Client: How does a small protein satisfy an exposed strand edge, with its backbone hydrogen-bonding groups, while also covering greasy helical patches bordered by charges? That is the problem posed by the FAS1-like dehydratase domain-containing protein from Nocardia terpenica.

Target: MTVSIRGPERTAAQSYPVATEKVREFAAAIGDDAPIRHDPAVARAAGYPGVVAPPTFSMVVLRPHIEAVATAELGIDPETDAVLHTGQRFVYHRPICAGEHVDCAVTIENRRDTTAPDGARVTKLDLCSRLSVAGELRITVYTAMMVQFGTVGRNGASS

Starting minibinder: MIVLDEKLEDIDPDDPNVRVKKFEDYLIVIVKDENGEEKISVFFQRFLDRSLKEIVDLYRKLDKL

Backbone model:
């Protein structure tokens, strides 16, 4: 049994600028036709500065930073290692909206390392991500991930 | 304050109320309940060319570890 220690909070070097068309494109992709996702006038009438991103848009904002943090922590080789995003929980204080710039910070809250019967190394990660705008916390995202090392090209690996 | 939970373990890839879309490098899993309400999960994985069933099968194998 591996006891994990919570890692330091890692803040993305650059904020994420929320673009109206990106929100609309994502909403369309998930079949979310709510006018607040697509029509700025509706969003403004509801008290928002721009179209309101659905909660799962948080993963679009977070993915590059989560990948950077996980890769740095675990030494993930994108050529040979499998990464599974296995769960997420959103604590949604206030939505993020088009026109805003989102600051992302990620903490590894738990890490468990194990070895499968076939010898493959597996790490399970629990992450906590905080999405803030102008210093105000908007969304907390808890992410569960698994990494299986050496699954691609394992028995005859090439470049 | 609203809390939403989305877990791969809760997804039955053979359920006709589960549909899957791709958006960039994300797998978008849409689960419709009996009231017609949709719950959206967004997953990123290195095996993006795998079916939802293959991804769930791998998860279940690894989860036992």

Consultant: The binder pairs its first strand with that edge and lays its other strands and a helix on the surrounding surface. All structures and binding outcomes here are computed, not measured.

Client: The first step changes the binder's E to S at position 6 and L to E at position 65. E6 hydrogen-bonds to target Q88; L65 rests against target T114, A116 and V122.

Consultant: Predicted affinity holds steady, so the parent sequence, our best so far, stays. S6 keeps the backbone bond, while E65 loses its contacts. New salt bridges to target D118 and K124 may compensate.

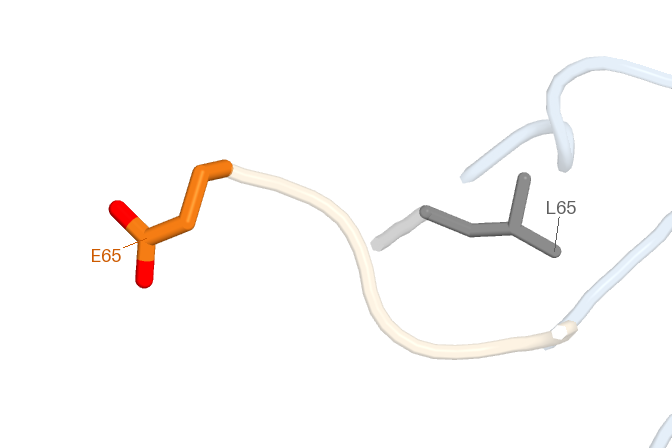
L to E at position 65, with the old side chain gray and the new orange; target residues, blue in close-ups, are too distant to appear here. Throughout, dashed lines are the polar contacts of just the one model drawn; a bond that most other predictions lack is treated as absent in the text.

Client: What about D to A at position 5, K to V at position 21 and F to K at position 47? D5 salt-bridges target R89, K21 hydrogen-bonds to target A29's backbone, and F47 has no stable partner.

Consultant: That scores below the parent sequence. A5 and V21 still touch their partners, but both polar links vanish, a plausible cause.

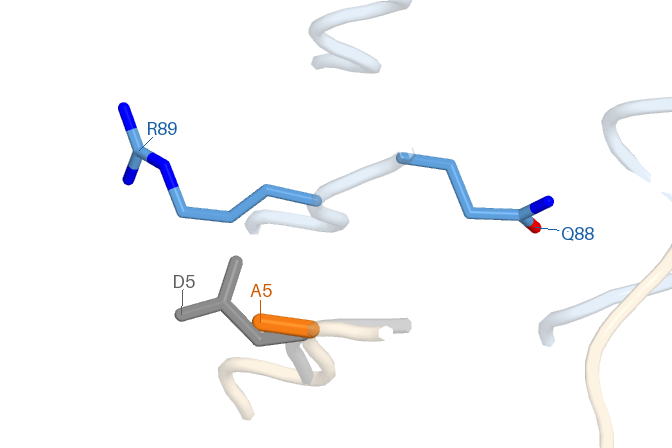
D to A at position 5, beside target Q88 and R89.

Client: And M to G at position 1 with Y to F at position 26? M1 touches target V91 and H93. Y26 lies against target M59, V60 and R63, hydrogen-bonding to M59's backbone.

Consultant: Predicted affinity rises, and both mutations carry forward. Binder F26 keeps the packing without the hydrogen bond, and G1 only grazes target Y92. The largely greasy patch may prefer a plain ring, though either mutation could be responsible.

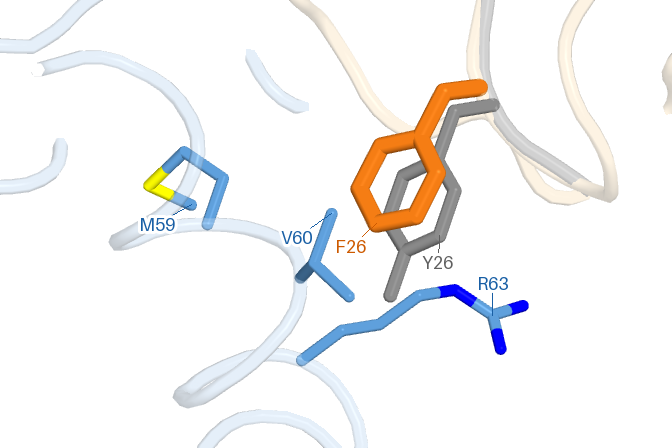
Y to F at position 26, with target M59, V60 and R63.

Client: Next come L to I at position 4 and E to D at position 6, whose backbones pair with target F90 and Q88.

Consultant: The prediction hardly moves, and neither is kept. I4 adds contact with target P55 and Y92. Both backbone bonds survive and probably matter more than these side-chain differences.

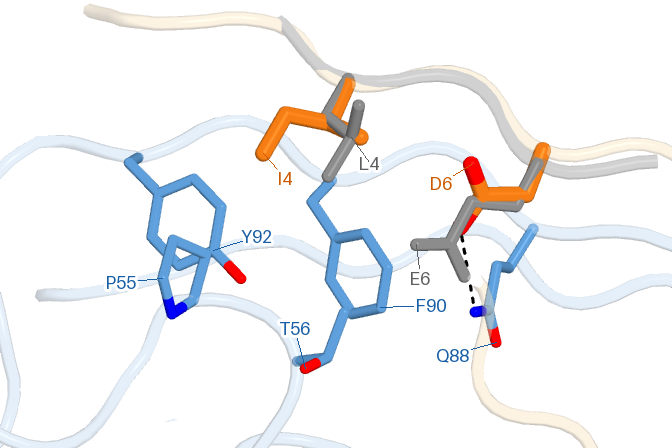
L to I at position 4 and E to D at position 6, near target P55, Q88, F90 and Y92.

Client: What of V to I at position 3 and K to R at position 61? V3 leans on target R89; K61 brushes target Q148.

Consultant: They score level with the parent sequence, which stays. Both conservative replacements reproduce the old contacts.

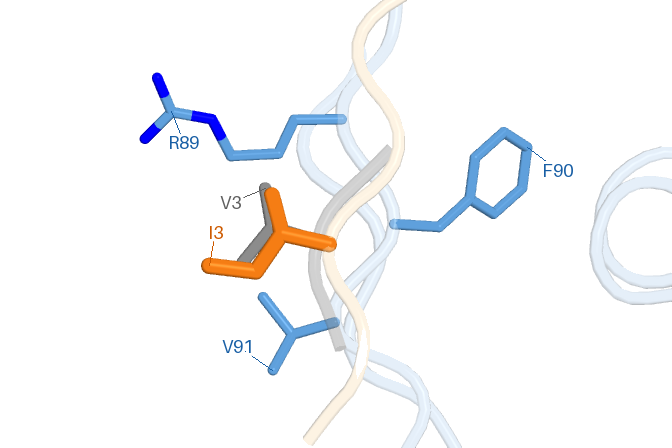
V to I at position 3, alongside target R89, F90 and V91.

Client: Consider F to Q at position 44 and R to V at position 46. F44 contacts target M59, R63, H85 and M145. R46 touches target V83, near the similarly charged R63.

Consultant: Predicted binding is about the same, so neither carries forward. Q44 loses both methionine contacts, while V46 still meets target V83. Relief of charge repulsion might offset the lost packing.

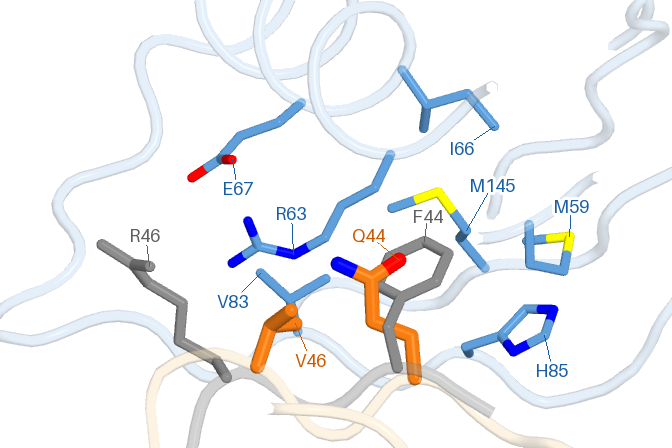
F to Q at position 44 and R to V at position 46, among target M59, R63, V83, H85 and M145.

Client: Now L to N at position 8, Y to T at position 59 and L to Y at position 65? L8 and Y59 touch target T86, Y59 also reaches target M146, and L65 covers target T114, A116 and V122.

Consultant: Predicted affinity falls. N8 adds a hydrogen bond, but T59 loses target M146 and Y65 shifts toward target P117, leaving T114 and V122. Poorer nonpolar coverage may explain it.

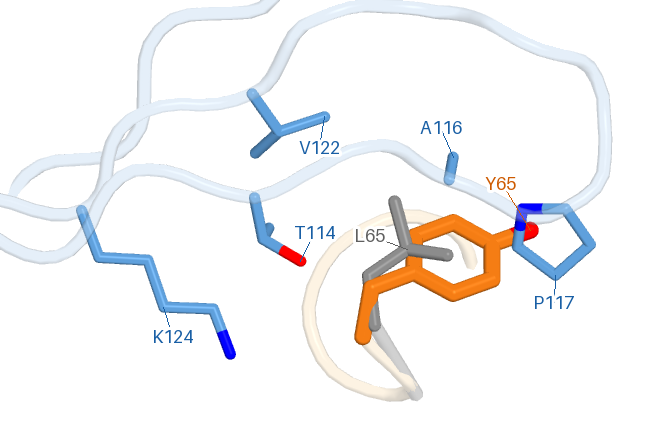
L to Y at position 65, near target T114, A116, P117 and V122.

Client: What does F to P at position 44 do alone? Besides its ring contacts, F44 hydrogen-bonds through its backbone to target H85.

Consultant: It is predicted to strengthen binding and joins the parent sequence. P44 retains target M59, R63 and H85 but loses M145 and that bond. The contacts don't readily explain the gain; proline may hold the backbone in a suitable shape.

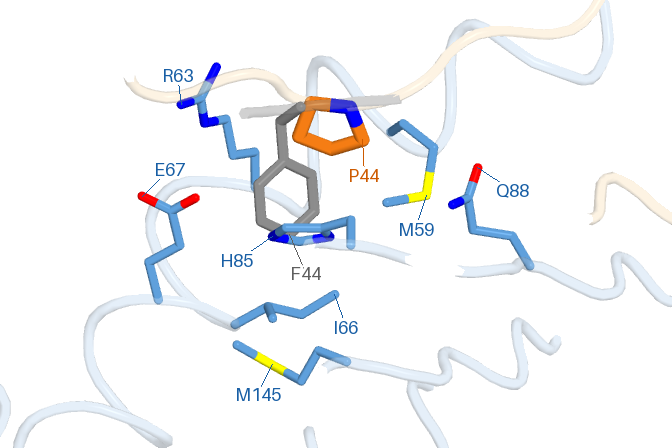
F to P at position 44, with target M59, R63, H85 and M145.

Client: Take E to Q at position 6, F to Y at position 23 and R to F at position 46. E6 contacts target Q88 and F90, F23 covers target E25, F26 and A29, and R46 now only skims target R63, E67, P78 and V83.

Consultant: This scores above the parent sequence and replaces it. Y23's hydroxyl adds hydrogen bonds to target K22 and E25, F46 settles against target E67 and V83, and Q6 keeps the old contacts. Both rings plausibly help, but their contributions aren't separated.

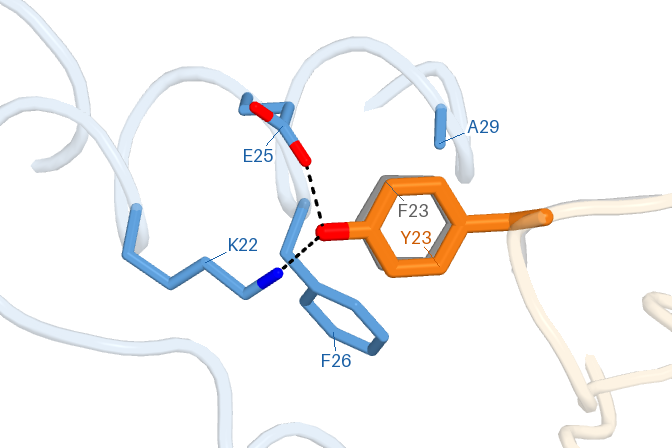
F to Y at position 23, facing target K22, E25, F26 and A29.

Client: And I to T at position 40 with F to R at position 47? I40 sits on target I30, and F47 on target P78.

Consultant: Predicted affinity rises, and both are kept. T40 still touches target I30 and now hydrogen-bonds to its backbone, while R47 only grazes target P78 and E79. The bond, or positive charge near that glutamate, could contribute.

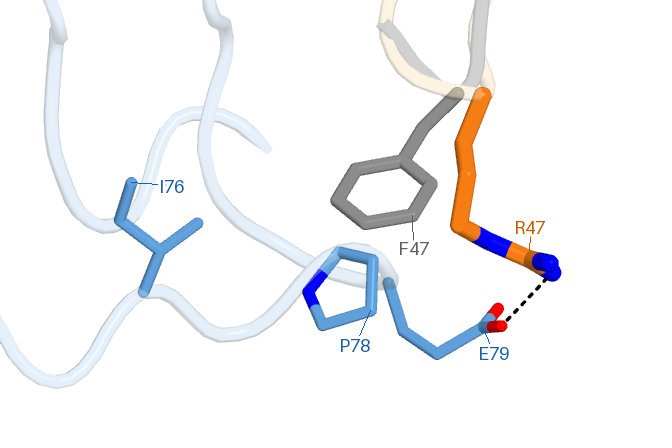
F to R at position 47, near target I76, P78 and E79.

Client: What about R to K at position 47, L to F at position 48 and L to F at position 58? R47 skims that target loop, L48 has no regular partner, and L58 touches target L84.

Consultant: Predicted binding is essentially unchanged, and the parent sequence stands. K47 salt-bridges target E79 and F58 spreads onto target A82 and Q148, so extra contacts alone don't guarantee a gain.

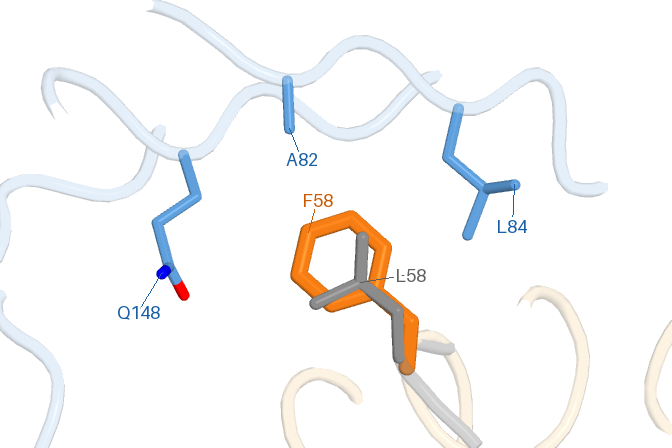
L to F at position 58, beside target A82, L84 and Q148.

Client: Then Q to K at position 6, E to M at position 24 and F to L at position 46? Q6 contacts target Q88 and F90, E24 salt-bridges target K22, and F46 touches target E67 and V83.

Consultant: Together they are predicted to weaken binding. K6 preserves its contacts, but target K22 loses both the salt bridge and its bond to binder Y23, and L46 misses target E67. Those losses may add up.

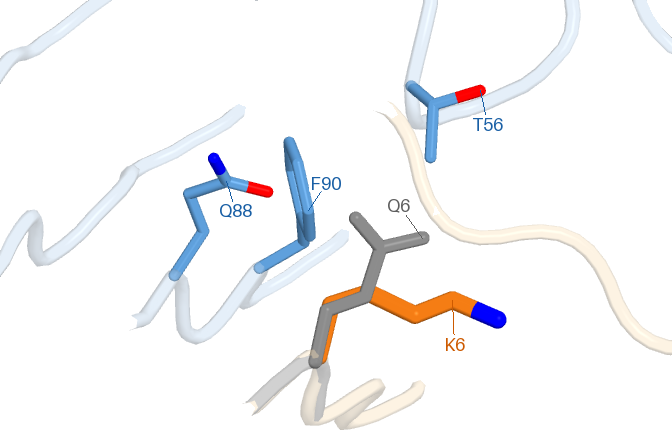
Q to K at position 6, with target T56, Q88 and F90.

Client: How about I to R at position 2, K to M at position 21 and E to G at position 24? The old residues bond to target Y92, A29 and K22, respectively.

Consultant: They score about even and aren't kept. R2 maintains the backbone pairing while the other polar links disappear, suggesting that neither is essential.

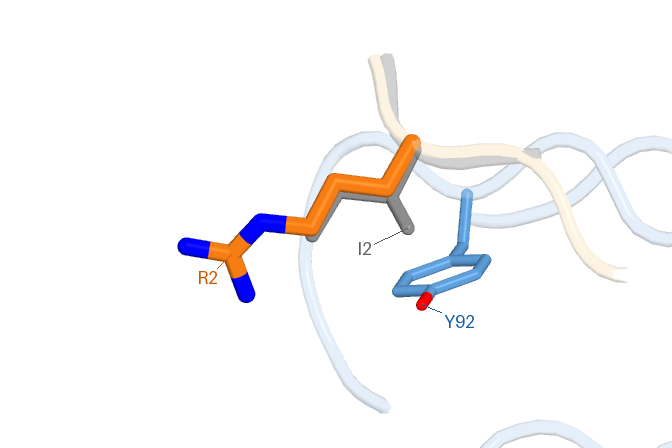
I to R at position 2, next to target Y92.

Client: And F to Q at position 43 with L to D at position 65? F43 skims target H85 through Q88, while L65 lies on target T114, A116 and V122.

Consultant: Predicted affinity falls. Q43 bonds to target H85's backbone, but D65 loses its contacts and binder P44 leaves target M59. Since glutamate at 65 is tolerated in the first step, losing leucine may not be the whole cause.

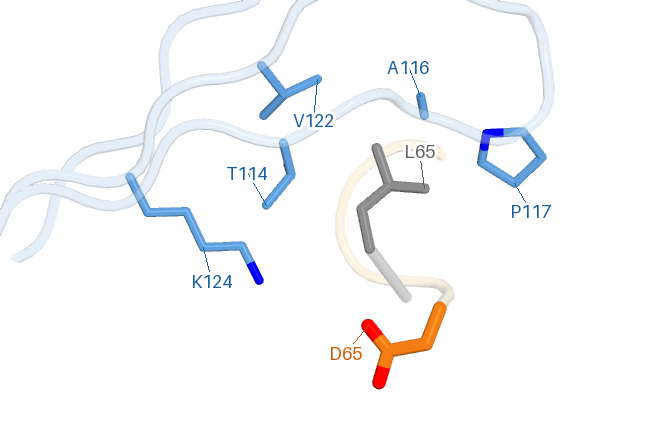
L to D at position 65, with target T114, A116, V122 and K124.

Client: Next are F to Y at position 46 and D to A at position 63. F46 meets target E67 and V83; D63 brushes target K124 and M146.

Consultant: The prediction stays level, leaving the parent sequence in place. Y46 keeps both partners and adds target H85, while A63 remains peripheral. Either ring seems to fit.

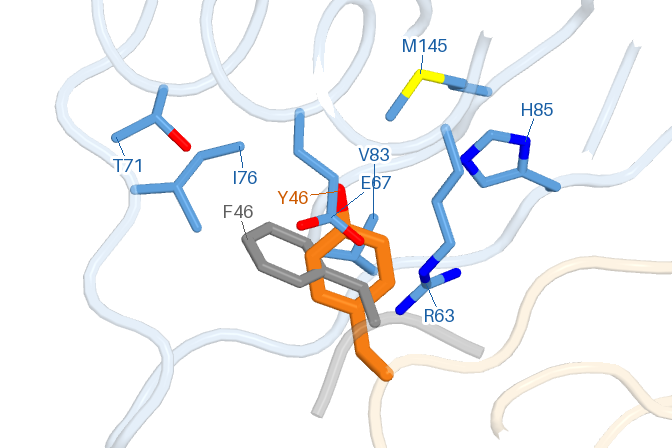
F to Y at position 46, among target E67, V83 and H85.

Client: What of F to L at position 43, I to L at position 55 and D to N at position 63? All touch the target lightly, around H85, L84 and M146, respectively.

Consultant: This scores below the parent sequence. L55 and N63 pack more closely, but contacts elsewhere with target A29, V122 and Q148 are lost, perhaps reflecting a shifted fit.

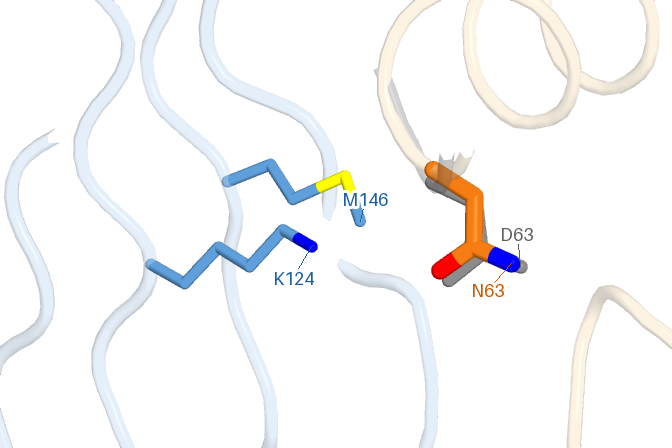
D to N at position 63, near target K124 and M146.

Client: Consider G to L at position 1, I to Y at position 28 and V to T at position 42. G1 grazes target Y92 and H93, I28 touches target A29 and I30, and V42 meets target F26 and T56.

Consultant: Predicted affinity falls sharply. L1 reaches target V91, Y28 trades target A29 for F26, and T42 trades target F26 for M59. Added bulk and hydroxyls probably suit this hydrophobic patch poorly, though no mutation is isolated.

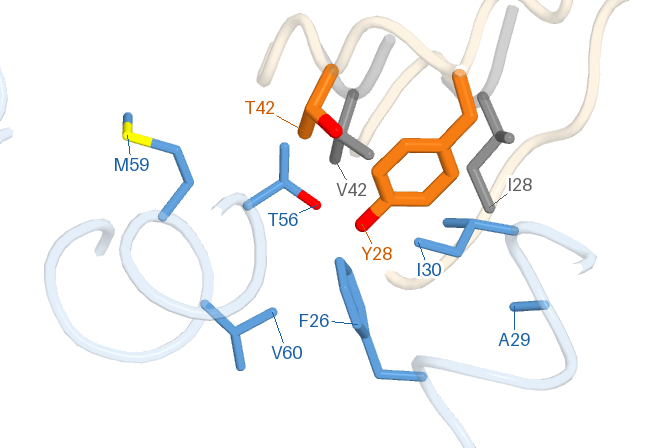
V to T at position 42 and I to Y at position 28, against target F26, A29, I30, T56 and M59.

Client: And D to T at position 5 with T to I at position 40? D5 salt-bridges target R89; T40 bonds to target I30's backbone.

Consultant: Predicted affinity is little changed, so the parent sequence stays. Both polar links go, although I40 still touches target I30. Neither looks essential, which cautions against crediting T40 alone for the earlier gain or blaming A5 alone for the earlier loss.

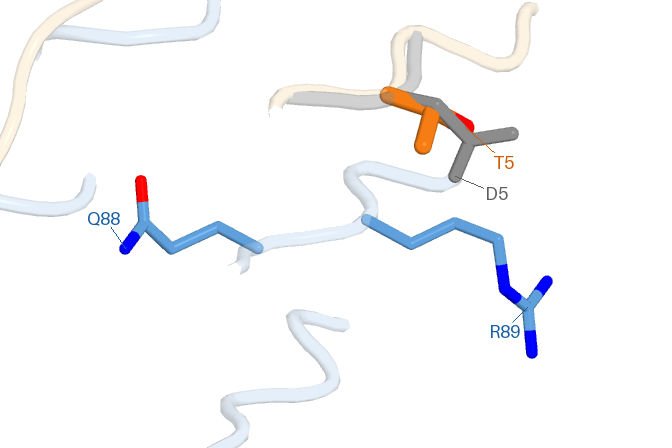
D to T at position 5, beside target Q88 and R89.

Client: Which design comes out best overall?

Consultant: The one from step ten, with G1, Q6, Y23, F26, T40, P44, F46 and R47. It scores far above the start, with a confidently predicted interface.

Final sequence: GIVLDQKLEDIDPDDPNVRVKKYEDFLIVIVKDENGEEKTSVFPQFRLDRSLKEIVDLYRKLDKL

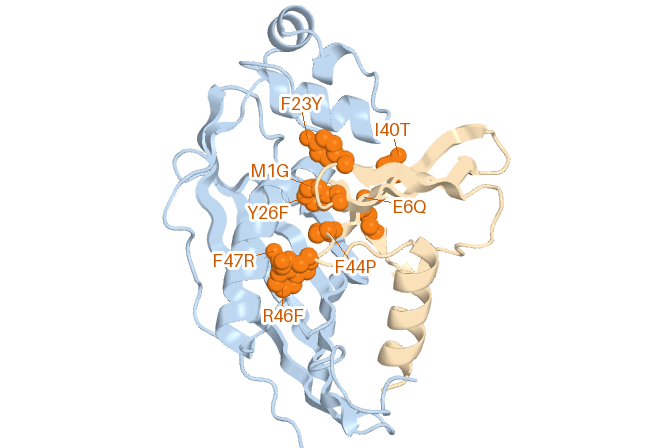
The final complex, with the target pale blue, the binder pale orange and side chains that differ from the start as orange spheres.

Client: So what does this target want from a binder?

Consultant: The predictions favor backbone pairing from binder positions 2, 4, 6 and 8 to target Y92, F90, Q88 and T86, with some freedom in side chains. Against the target's helices and adjoining strand, they favor a combination: tyrosine at 23 for packing and hydrogen bonds, phenylalanine at 26, compact hydrophobic residues at 28 and 42, proline at 44 and an aromatic ring at 46. Binder L58, Y59, L62 and L65 supply nonpolar cover around target L84, M146 and V122.

They most disfavor the combination that includes a bulky ring at 28 and a polar residue at 42, and suggest caution about shrinking 59 or replacing F43, although all these mutations come in groups. Individual salt bridges appear more dispensable than a good overall fit.